A nanobody against gamma-coat protein

The site on gamma-coat protein posed a problem of mixed chemistry. Its surface was mostly helical, with aromatic and aliphatic side chains lying among polar groups and charges of both signs. A binder had to cover the greasy parts while offering partners to any polar groups it took away from water. All structures and outcomes here were computed, so they are predictions of binding and not measurements.

The target sequence: MAQPYVKKDDDHDDELEYSPFMGIEKGAVLQEARVFNDAQVDPRRCSQVITKLLYLLNQGESFTKVEATEVFFSVTKLFQSKDTGLRRMVYLIIKELSPSSDEVIIVTSSLMKDMNSKIDMYRANAIRVLCRIIDGTLLTQIERYLKQAIVDKNPVVSSAALVSGLHLLKTNPEIVKRWSNEVQEGIQSRSALVQFHALALLHQIRQNDRLAVSKLVGSLTRGSVRSPLAQCLLIRYTSQVGPLCRLISILGTVSV

The starting nanobody, 116 residues long: QVQLVESGGGLVRTGGSLRLSCAASGSISSNSLFKWYRQAPGLQREWIATIYNKSIISYASSVEGRFTGSRENEETVYLYLNNLEPEDTAVYYCEVWDLSSSASYWGQGTQVTVSS

This is the structural model for those sequences.
């Protein structure tokens, strides 16, 4: 009647564990990665190899500088492919390889080109990858484009820029602090996701200025905060101000 | 505008050797990398080697051990073809991929013919 099913179960002996990547070996996967250089890029095959590389990295496999550099050179050609699934995999492998400054140079121009693409997914992912791998010198050079991305009409792009701003605040706070006007525009976004990330970033920019935090809380309780997640942040931020201001903010939130 | 010139092709007997060169003229960045391809009659273009820099070179399995790439400088690379067989007969192409501009430039190719 019913087909037997295969599952990982508790009566299975301890010698067998389910893993779709069991037996994957770094040297073999690096040999497979040479297909990135083929004259005709096969997006499915290249994506499968990148998935294997990502699995090895997730399992803690270490790559030598030479191996990592070869992978970075190899994936630069894949930016010519129009396959969006492959492009997502390229962004992931660049980010996960933890590039050195030399390796960052290899991919920087391709990522900057994608940051100005007409394709929203390319813009958003290029922003995320660049912001994870660049240093402060390059960040200063691309700052204008990041500020433009914060106010991008597509909420996936502006959210990516705002999330990246949160990450960059840890290492380059003086640069990110210059973006507070653009971030404040995001608080008024129709997108709940953009509003949430804008509020989180603006609070982090201003958290050491009690007066600014109180002013921010006050202005937000007078406005409409549409996102439940943004409302939760607002409640948390009101706990950082005096009891009277906290009570006024709570009353404003409940009445909405 | 970048222009590529391949040279060094020719007629050689089985077991012979050739050195191909590819020289870029015009402005290319120090981040550029060179690739070698070949195309035999009636077949699709086949990737052979990628020369990233003086130290890092990748080869297709079909030529590994027989062909050796090298990079003289930012504008010039070589491909040493050893132990040639008739199956290596093809037009050999050079491509430069300028990482700074994300632009690709191709040469016109150089004929390699291996006779028995």
């Amino acid at each position: 009647m019913a087909q037997p099913y295969v599952k990982k179960d508790d009566d299975h002996d301890d010698e067998l564990e389910y893993s779709p990547f069991m037996g994957i070996e770094k040297g073999a996967v690096l040999q497979e990665a040479r297909v990135f250089n083929d004259a005709q890029v096969d997006p499915r095959r290249c994506s499968q190899v990148i998935t294997k590389l990502l699995y090895l990295l997730n399992q803690g496999e270490s790559f030598t500088k030479v191996e990592a550099t070869e992978v970075f050179f190899s994936v630069t050609k894949l930016f010519q492919s129009k396959d969006t699934g492959l492009r997502r995999m390229v962004y992931l492998i660049i980010k996960e390889l933890s590039p050195s400054s030399d390796e960052v140079i290899i991919v920087t121009s391709s990522l900057m080109k994608d940051m100005n693409s007409k394709i929203d997914m390319y813009r958003a992912n290029a922003i995320r990858v660049l912001c994870r791998i660049i240093d402060g010198t390059l960040l200063t050079q691309i700052e204008r484009y990041l500020k433009q991305a914060i106010v991008d009409k597509n909420p996936v792009v502006s959210s990516a820029a705002l999330v990246s701003g949160l990450h960059l605040l840890k290492t380059n706070p003086e640069i990110v602090k210059r973006w507070s006007n653009e971030v404040q525009e995001g608080i008024q976004s129709r997108s709940a996701l953009v509003q949430f990330h804008a509020l989180a970033l603006l609070h982090q920019i201003r958290q050491n200025d009690r007066l600014a935090v109180s002013k921010l809380v006050g202005s937000l309780t007078r406005g409409s905060v549409r996102s439940p997640l943004a409302q939760c942040l607002l409640i948390r931020y009101t706990s950082q101000v005096g009891p009277l201001c906290r009570l006024i903010s709570i009353l404003g939130t409940v009445s909405v | 505008q970048v222009q590529l010139v391949e040279s060094g092709g020719g007629l050689v007997r089985t077991g012979g050797s050739l050195r191909l060169s590819c020289a870029a003229s015009g402005s290319i960045s120090s981040n550029s990398l060179f690739k070698w391809y070949r195309q035999a009659p009636g077949l699709q273009r086949e990737w052979i080697a990628t020369i990233y820099n003086k130290s890092i070179i990748s080869y297709a399995s079909s030529v590994e051990g027989r062909f050796t790439g090298s990079r003289e400088n930012e504008e010039t690379v070589y491909l040493y073809l050893n132990n040639l067989e008739p199956e290596d007969t093809a037009v050999y192409y050079c491509e430069v991929w300028d990482l700074s501009s994300s632009a690709s430039y191709w040469g016109q190719g150089t004929q390699v013919t291996v006779s028995s």

Residues were numbered sequentially along each chain, without an antibody numbering scheme. In the starting model, the nanobody's framework residues Y37, R45 and W47 lay against the target's R34, N37, D38 and A39. Its CDR1 and CDR2 loops met the region around the target's F73, while CDR3 reached from the target's K77 to S110. Every substitution was made in the nanobody, and the starting design was the first running best.

1. The first mutant combined S100A and S102D in CDR3, and computed binding went down. S100 had only grazed the target's S109, while S102 had made a hydrogen bond to the target's S110. The mutant could not be placed reliably, so its contacts were unknown. Aspartate may have been a poor substitute for the small, neutral hydroxyl, but the alanine could also have contributed.

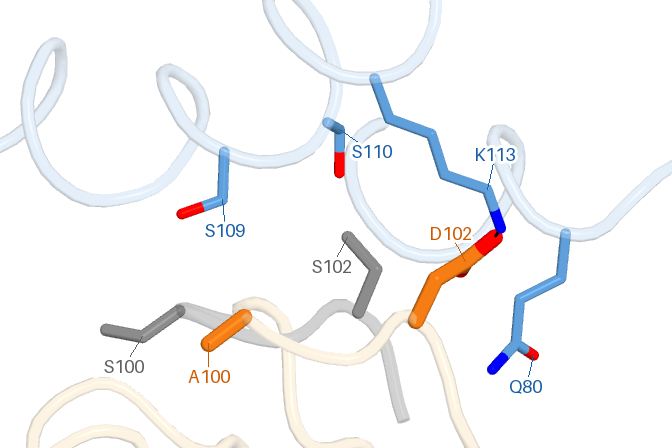
S102D and S100A near the target's Q80, S109, S110 and K113, with old side chains in gray, new ones in orange and target residues in blue. These views use one predicted model apiece and draw its polar contacts as dashes; the text counts only contacts that most of the models share.

2. With Y52L and Y59Q in CDR2 and S100A in CDR3, the modelled interaction got weaker. Y52 had rested against the target's E70 and F73, whereas Y59 and S100 had only brushed the target. No dependable binding arrangement emerged. Losing an aromatic ring beside F73 was a plausible cause, since leucine offers no flat face.

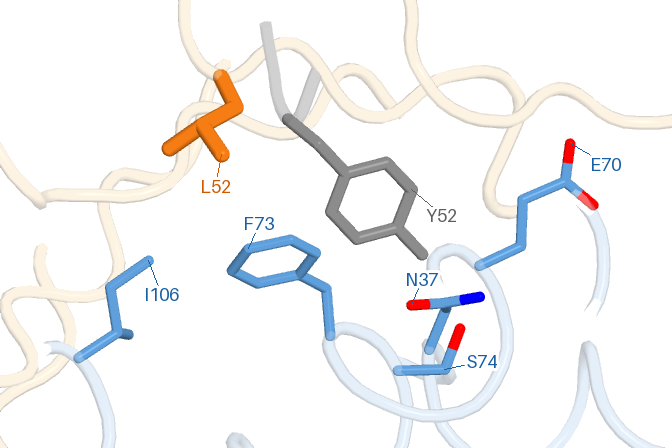
Y52L among the target's N37, E70, F73, S74 and I106.

3. Y52L, I56Q and W97Y together scored below the running best. Besides removing the ring at 52, they put a polar amide where CDR2's I56 had touched the target's T69, and a phenol where CDR3's W97 had lain against the target's Q80. The mutant's position was uncertain, and the three effects could not be separated.

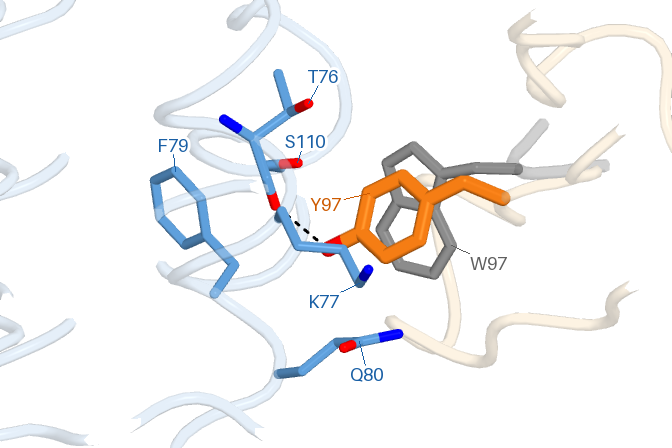
W97Y beside the target's T76, K77, F79, Q80 and S110.

4. The mutant carrying L33F, Y52H and L99G was expected to be a weaker binder. L33 in CDR1, Y52 in CDR2 and L99 in CDR3 had all touched the target's F73, and L99 had also reached T76 and I106, with a backbone hydrogen bond to S109. The model found no convincing fit. Enlarging one side chain, making another smaller and deleting the third probably disrupted this shared hydrophobic patch.

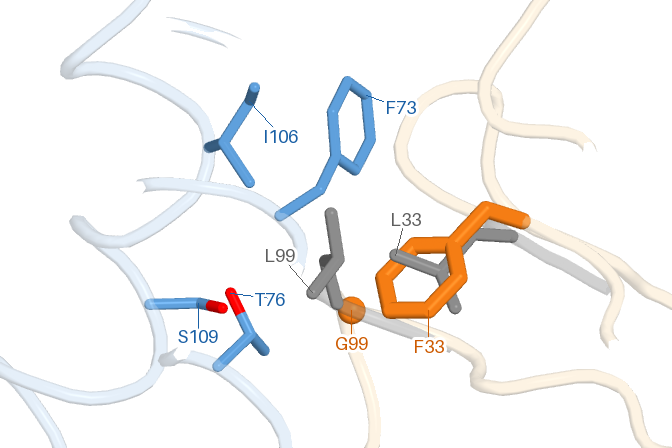
L99G and L33F around the target's F73, T76, I106 and S109.

5. Computed binding fell with Y52L, L99I and S104I, and the complex was left ill defined. Isoleucine kept position 99 greasy but moved the branch nearer the backbone, which may have spoiled its fit among the target's F73, T76 and I106. CDR3's S104 had only skimmed the target's Q80. Every mutant with Y52L had now lost ground, though always with other substitutions present.

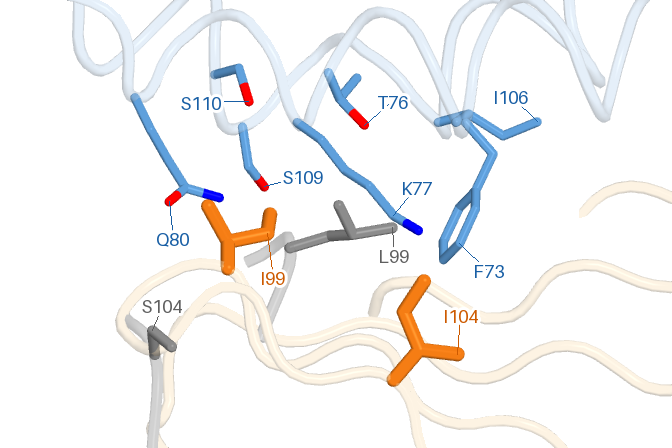
L99I and S104I with the target's F73, T76, K77, Q80, I106, S109 and S110.

6. K35N in CDR1, paired with Y59H in CDR2, weakened the modelled interaction. K35 had sat close to the target's K77, so removing its positive charge might have relieved a repulsion, and Y59 had hardly met the target's R34. Yet the mutant had no trustworthy placement. The old contacts did not explain the loss, and the starting design remained the running best.

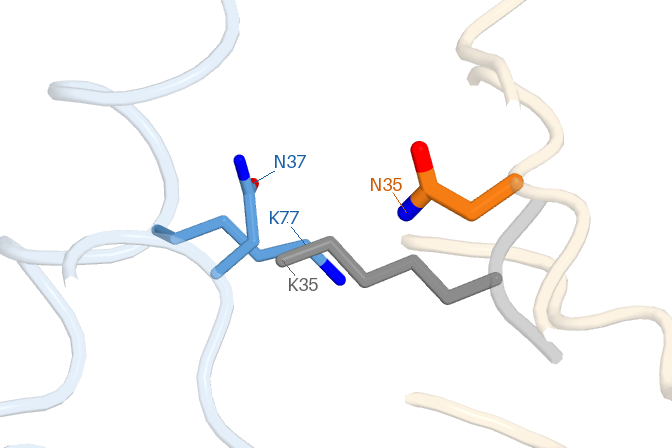
K35N near the target's N37 and K77.

7. With S100V, S101E and S102R in CDR3, computed binding went up sharply. Serine 102 had offered a hydrogen bond to the target's S110. Arginine lay against the target's F79 and K113, bonded to the backbone of S110 and formed a salt bridge with D114, despite the positive R87 and K113 nearby. V100 made a backbone hydrogen bond to K113, E101 had no lasting contact, and L99 lost its backbone bond to S109. Arginine's long stem and charged tip seemed the likeliest source of the gain, although it was not tested alone. All three substitutions were carried forward.

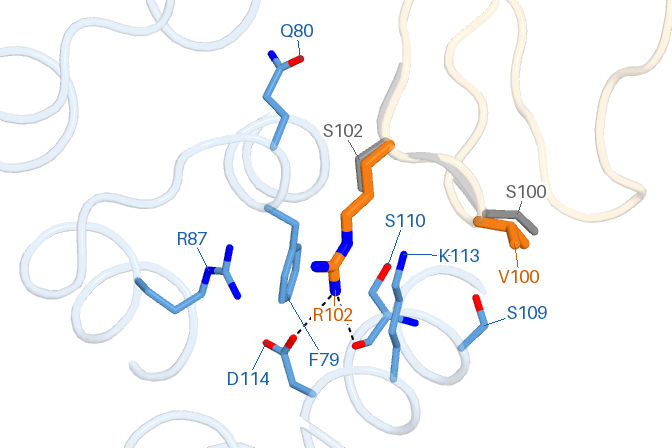
S102R and S100V near the target's F79, R87, S110, K113 and D114, with the old binder laid onto the new pose.

8. I56T, Y59L and W97F scored above the running best, and all were kept. Phenylalanine 97 gave up tryptophan's hydrogen bond to the target's T76 but stayed against T76, K77 and Q80. I56 had by then been touching the target's F73 and E103, whereas threonine only grazed T69; neither residue at 59 held a contact. Elsewhere, V100 settled against the target's S109, and S104 and the R102 backbone gained hydrogen bonds to Q80. The smaller ring may have let CDR3 seat more closely.

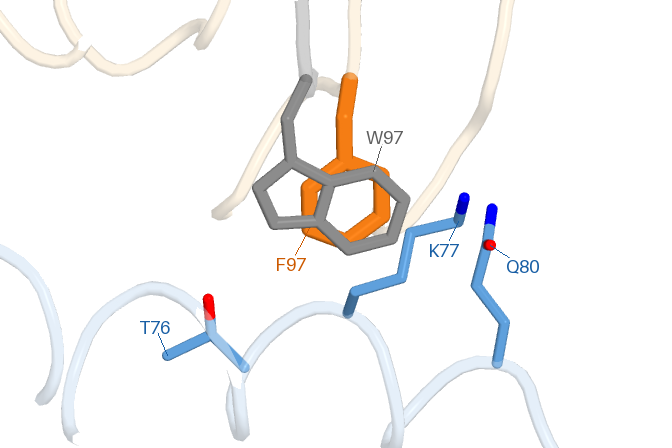
W97F against the target's T76, K77 and Q80.

9. The combination of L33R, E95G and F97L was expected to be a far weaker binder. It put a charge where L33 had covered the target's F73, removed the salt bridge from CDR3's E95 to the target's K77, and took away the ring beside T76, K77 and Q80. No credible complex was predicted, and any of these changes could have been responsible.

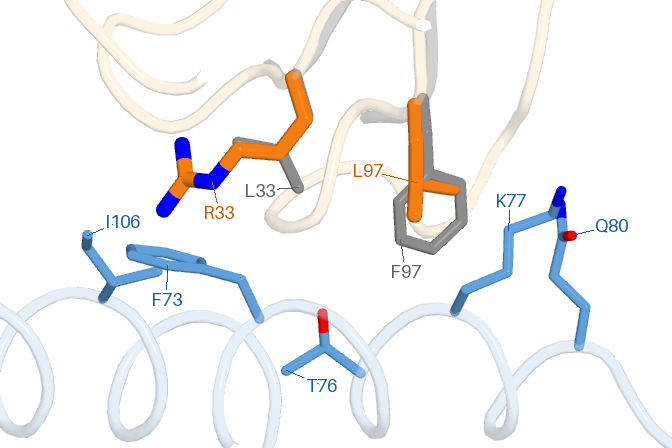
L33R and F97L near the target's F73, T76, K77, Q80 and I106, with the mutant laid onto the earlier design's pose.

10. L59N and R102L lowered computed binding. Leucine 102 kept the contact with the target's F79 and the backbone bond to Q80, but lost arginine's hydrogen bonds to S110 and its salt bridge with D114. N59 only brushed the target's R34, and the nanobody's I57 gained a contact with F73. The result suggested that hydrophobic contact at 102 could not replace the polar network, even with the repulsion from the target's R87 gone.

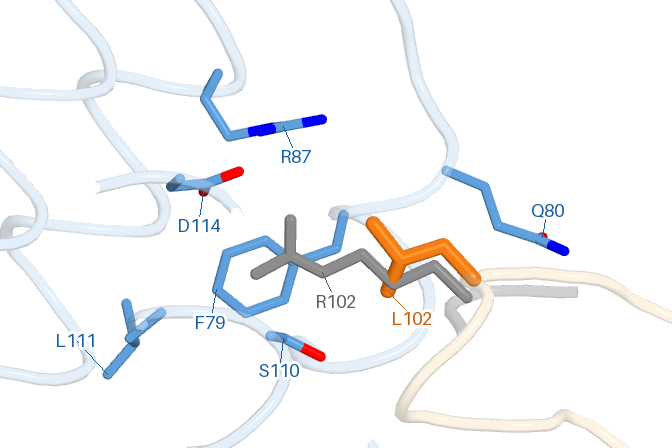
R102L among the target's F79, Q80, R87, S110, L111 and D114.

11. The modelled interaction got much weaker with K35P, S58I and V100T. K35 had been hydrogen bonded to the target's N37, CDR2's S58 to E70, and V100 had lain against S109 and K113. The nanobody now bound differently, with P35 skimming S109, I58 against D102 and I106, and the T100 backbone bonded to R144 and Y145. Losing the polar anchors, or forcing proline into a strand, may have undone the earlier arrangement.

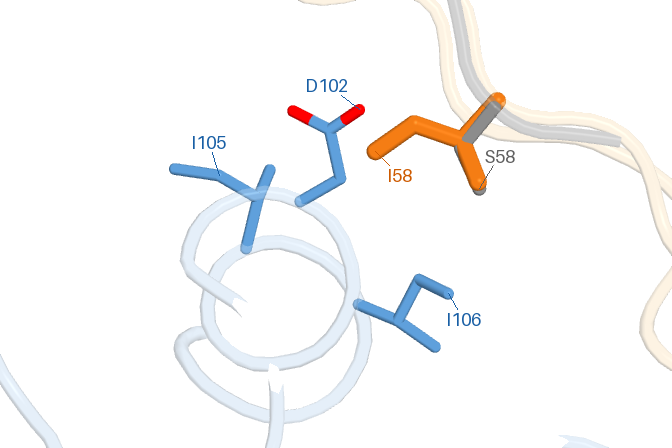
S58I beside the target's D102, I105 and I106, with the old binder laid onto the new pose.

12. N31V in CDR1 with R102Y scored far below the running best. Tyrosine touched the target's F79 and S110 and made hydrogen bonds to D114 and the S110 backbone, but it could form no salt bridge. Position 31 stayed at the edge of the interface near the target's I106, and V100 lost its contact with S109. The missing charge again looked relevant, though the contacts did not explain why this drop exceeded that of the R102L mutant.

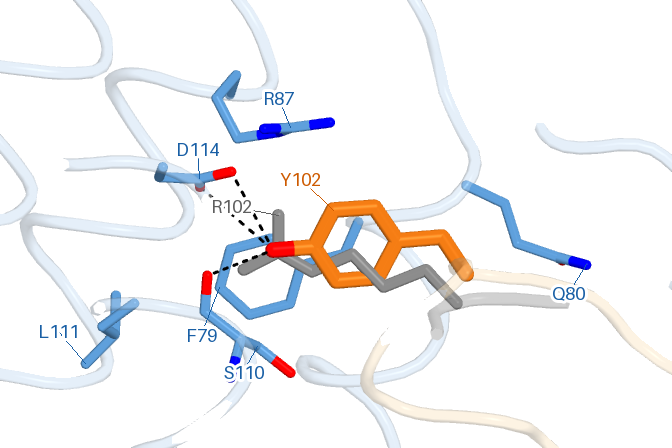
R102Y among the target's F79, Q80, R87, S110, L111 and D114.

13. S32D and F34V in CDR1 raised computed binding, and the mutant became the running best. Neither position held a contact with the target before or after. Over in CDR2, I57 came to rest on the target's F73, and the L59 backbone gained a hydrogen bond to R34. The effect was presumably indirect, perhaps a change in how the loops were supported.

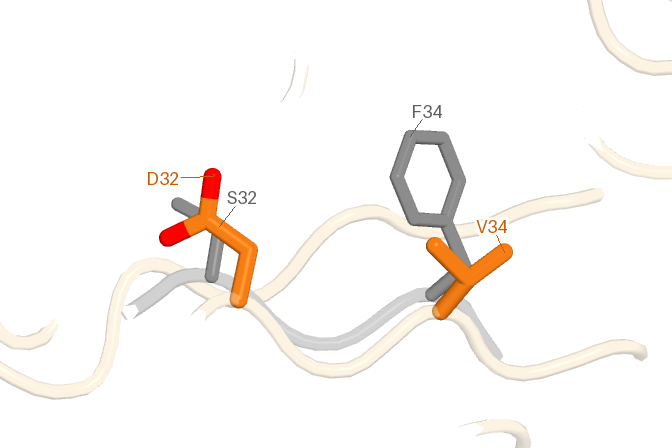
S32D and F34V, with no target residue close enough to be drawn.

14. With L33P, K35L and S104V, computed binding dropped steeply and the placement became unreliable. L33 had covered the target's F73, while K35 and S104 had made hydrogen bonds to the target's N37 and Q80, respectively. Leucine and valine side chains could not supply those bonds, and proline may also have distorted CDR1.

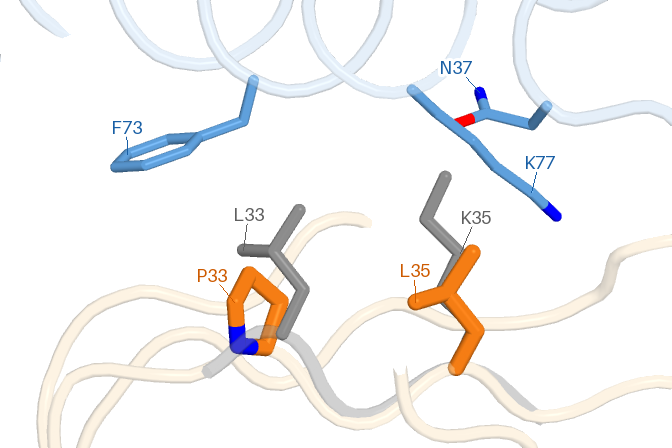
L33P and K35L near the target's N37, F73 and K77, with the mutant laid onto the earlier design's pose.

15. K35D with S58T was expected to be a much weaker binder. An acid at 35 might have paired with the target's K77, but the nanobody shifted instead. D35 formed a salt bridge with the target's K113 and a hydrogen bond to S109, leaving N37 behind, and position 58 moved from E70 to I105. Every mutant replacing K35 had lost ground, suggesting that lysine helped hold the arrangement despite the nearby like charge.

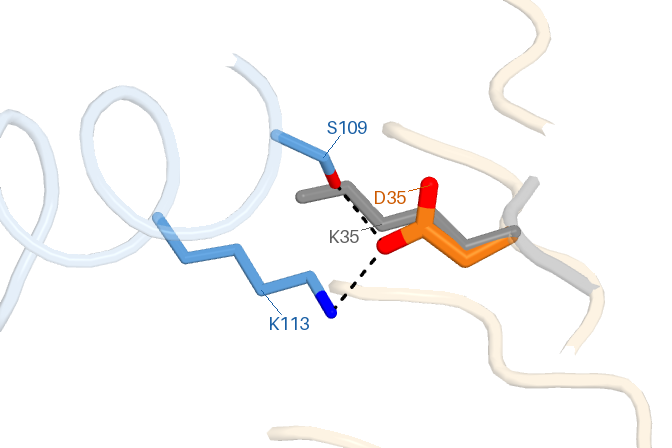
K35D beside the target's S109 and K113, with the old binder laid onto the new pose.

16. L33A, Y52F and L59Y weakened the modelled interaction. Alanine scarcely reached the target's F73. The ring at 52 stayed on F73 but traded I106 for T69 and E70, and the restored Y59 kept the backbone bond to R34. L99 gained contacts with the target's F79, V107 and S110, but both it and I57 left F73, and R102 lost its backbone bond to Q80. Thinner coverage of F73 was a reasonable explanation.

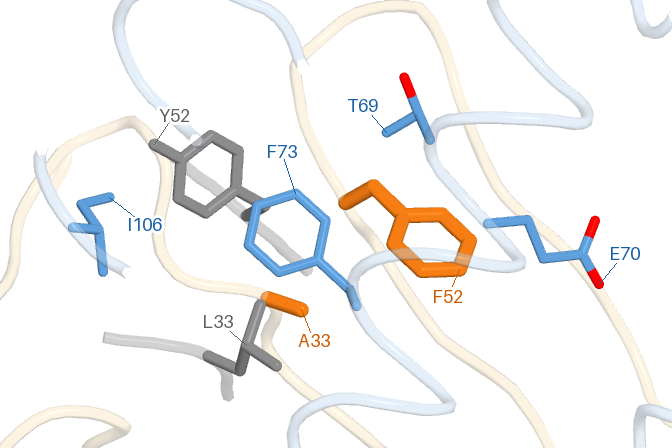
Y52F and L33A around the target's T69, E70, F73 and I106.

17. V100T, E101R and R102F scored far below the running best, with no well-defined complex. V100 had rested on the target's S109, E101 had by now formed a salt bridge with K113, and R102 had paired with D114. The mutant removed both ion pairs and put a positive charge where it could repel K113, which probably spoiled the charge match along CDR3.

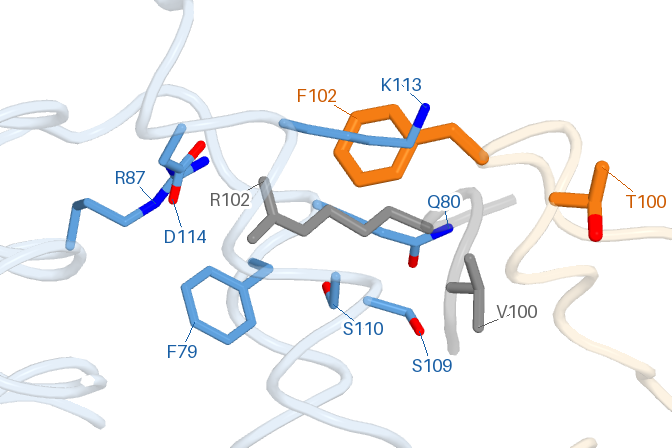
R102F and V100T near the target's F79, S109, S110, K113 and D114, with the mutant laid onto the earlier design's pose.

The best design overall was mutant 13, which carried S32D, F34V, I56T, Y59L, W97F, S100V, S101E and S102R. It was predicted to bind far more strongly than the start, and its interface was modelled with confidence.

Its sequence: QVQLVESGGGLVRTGGSLRLSCAASGSISSNDLVKWYRQAPGLQREWIATIYNKSTISLASSVEGRFTGSRENEETVYLYLNNLEPEDTAVYYCEVFDLVERASYWGQGTQVTVSS

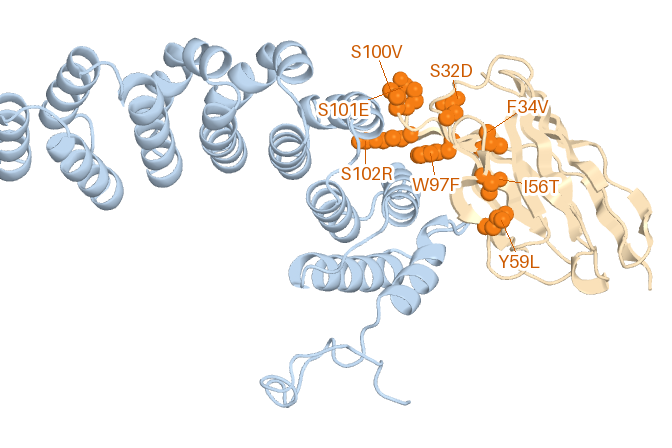
The whole final complex, with the target in pale blue, the binder in pale orange and side chains that differ from the start as orange spheres.

What the predictions favored at this target was a hydrophobic centre with matched polar groups around it, although substitutions always came in groups and individual preferences remained inferences. The centre was the target's F73, with T76 and I106 beside it, covered by the binder's leucines at 33 and 99, tyrosine at 52 and isoleucine at 57. Phenylalanine at 97 suited the target's T76, K77 and Q80, and valine at 100 suited S109. The framework's Y37, R45 and W47 covered the target's R34, N37 and A39.

Around that centre, the predictions favored arginine at 102, long enough to lie along the target's F79 and pair with D114, and glutamates at 95 and 101 facing the target's K77 and K113. They also favored keeping lysine at 35 for the target's N37, and small serines at 58 and 104 for E70 and Q80. They argued against shrinking or charging the side chains around F73, placing proline at 33 or 35, giving up the positive charge at 102, and replacing K35 merely because a like charge sat nearby.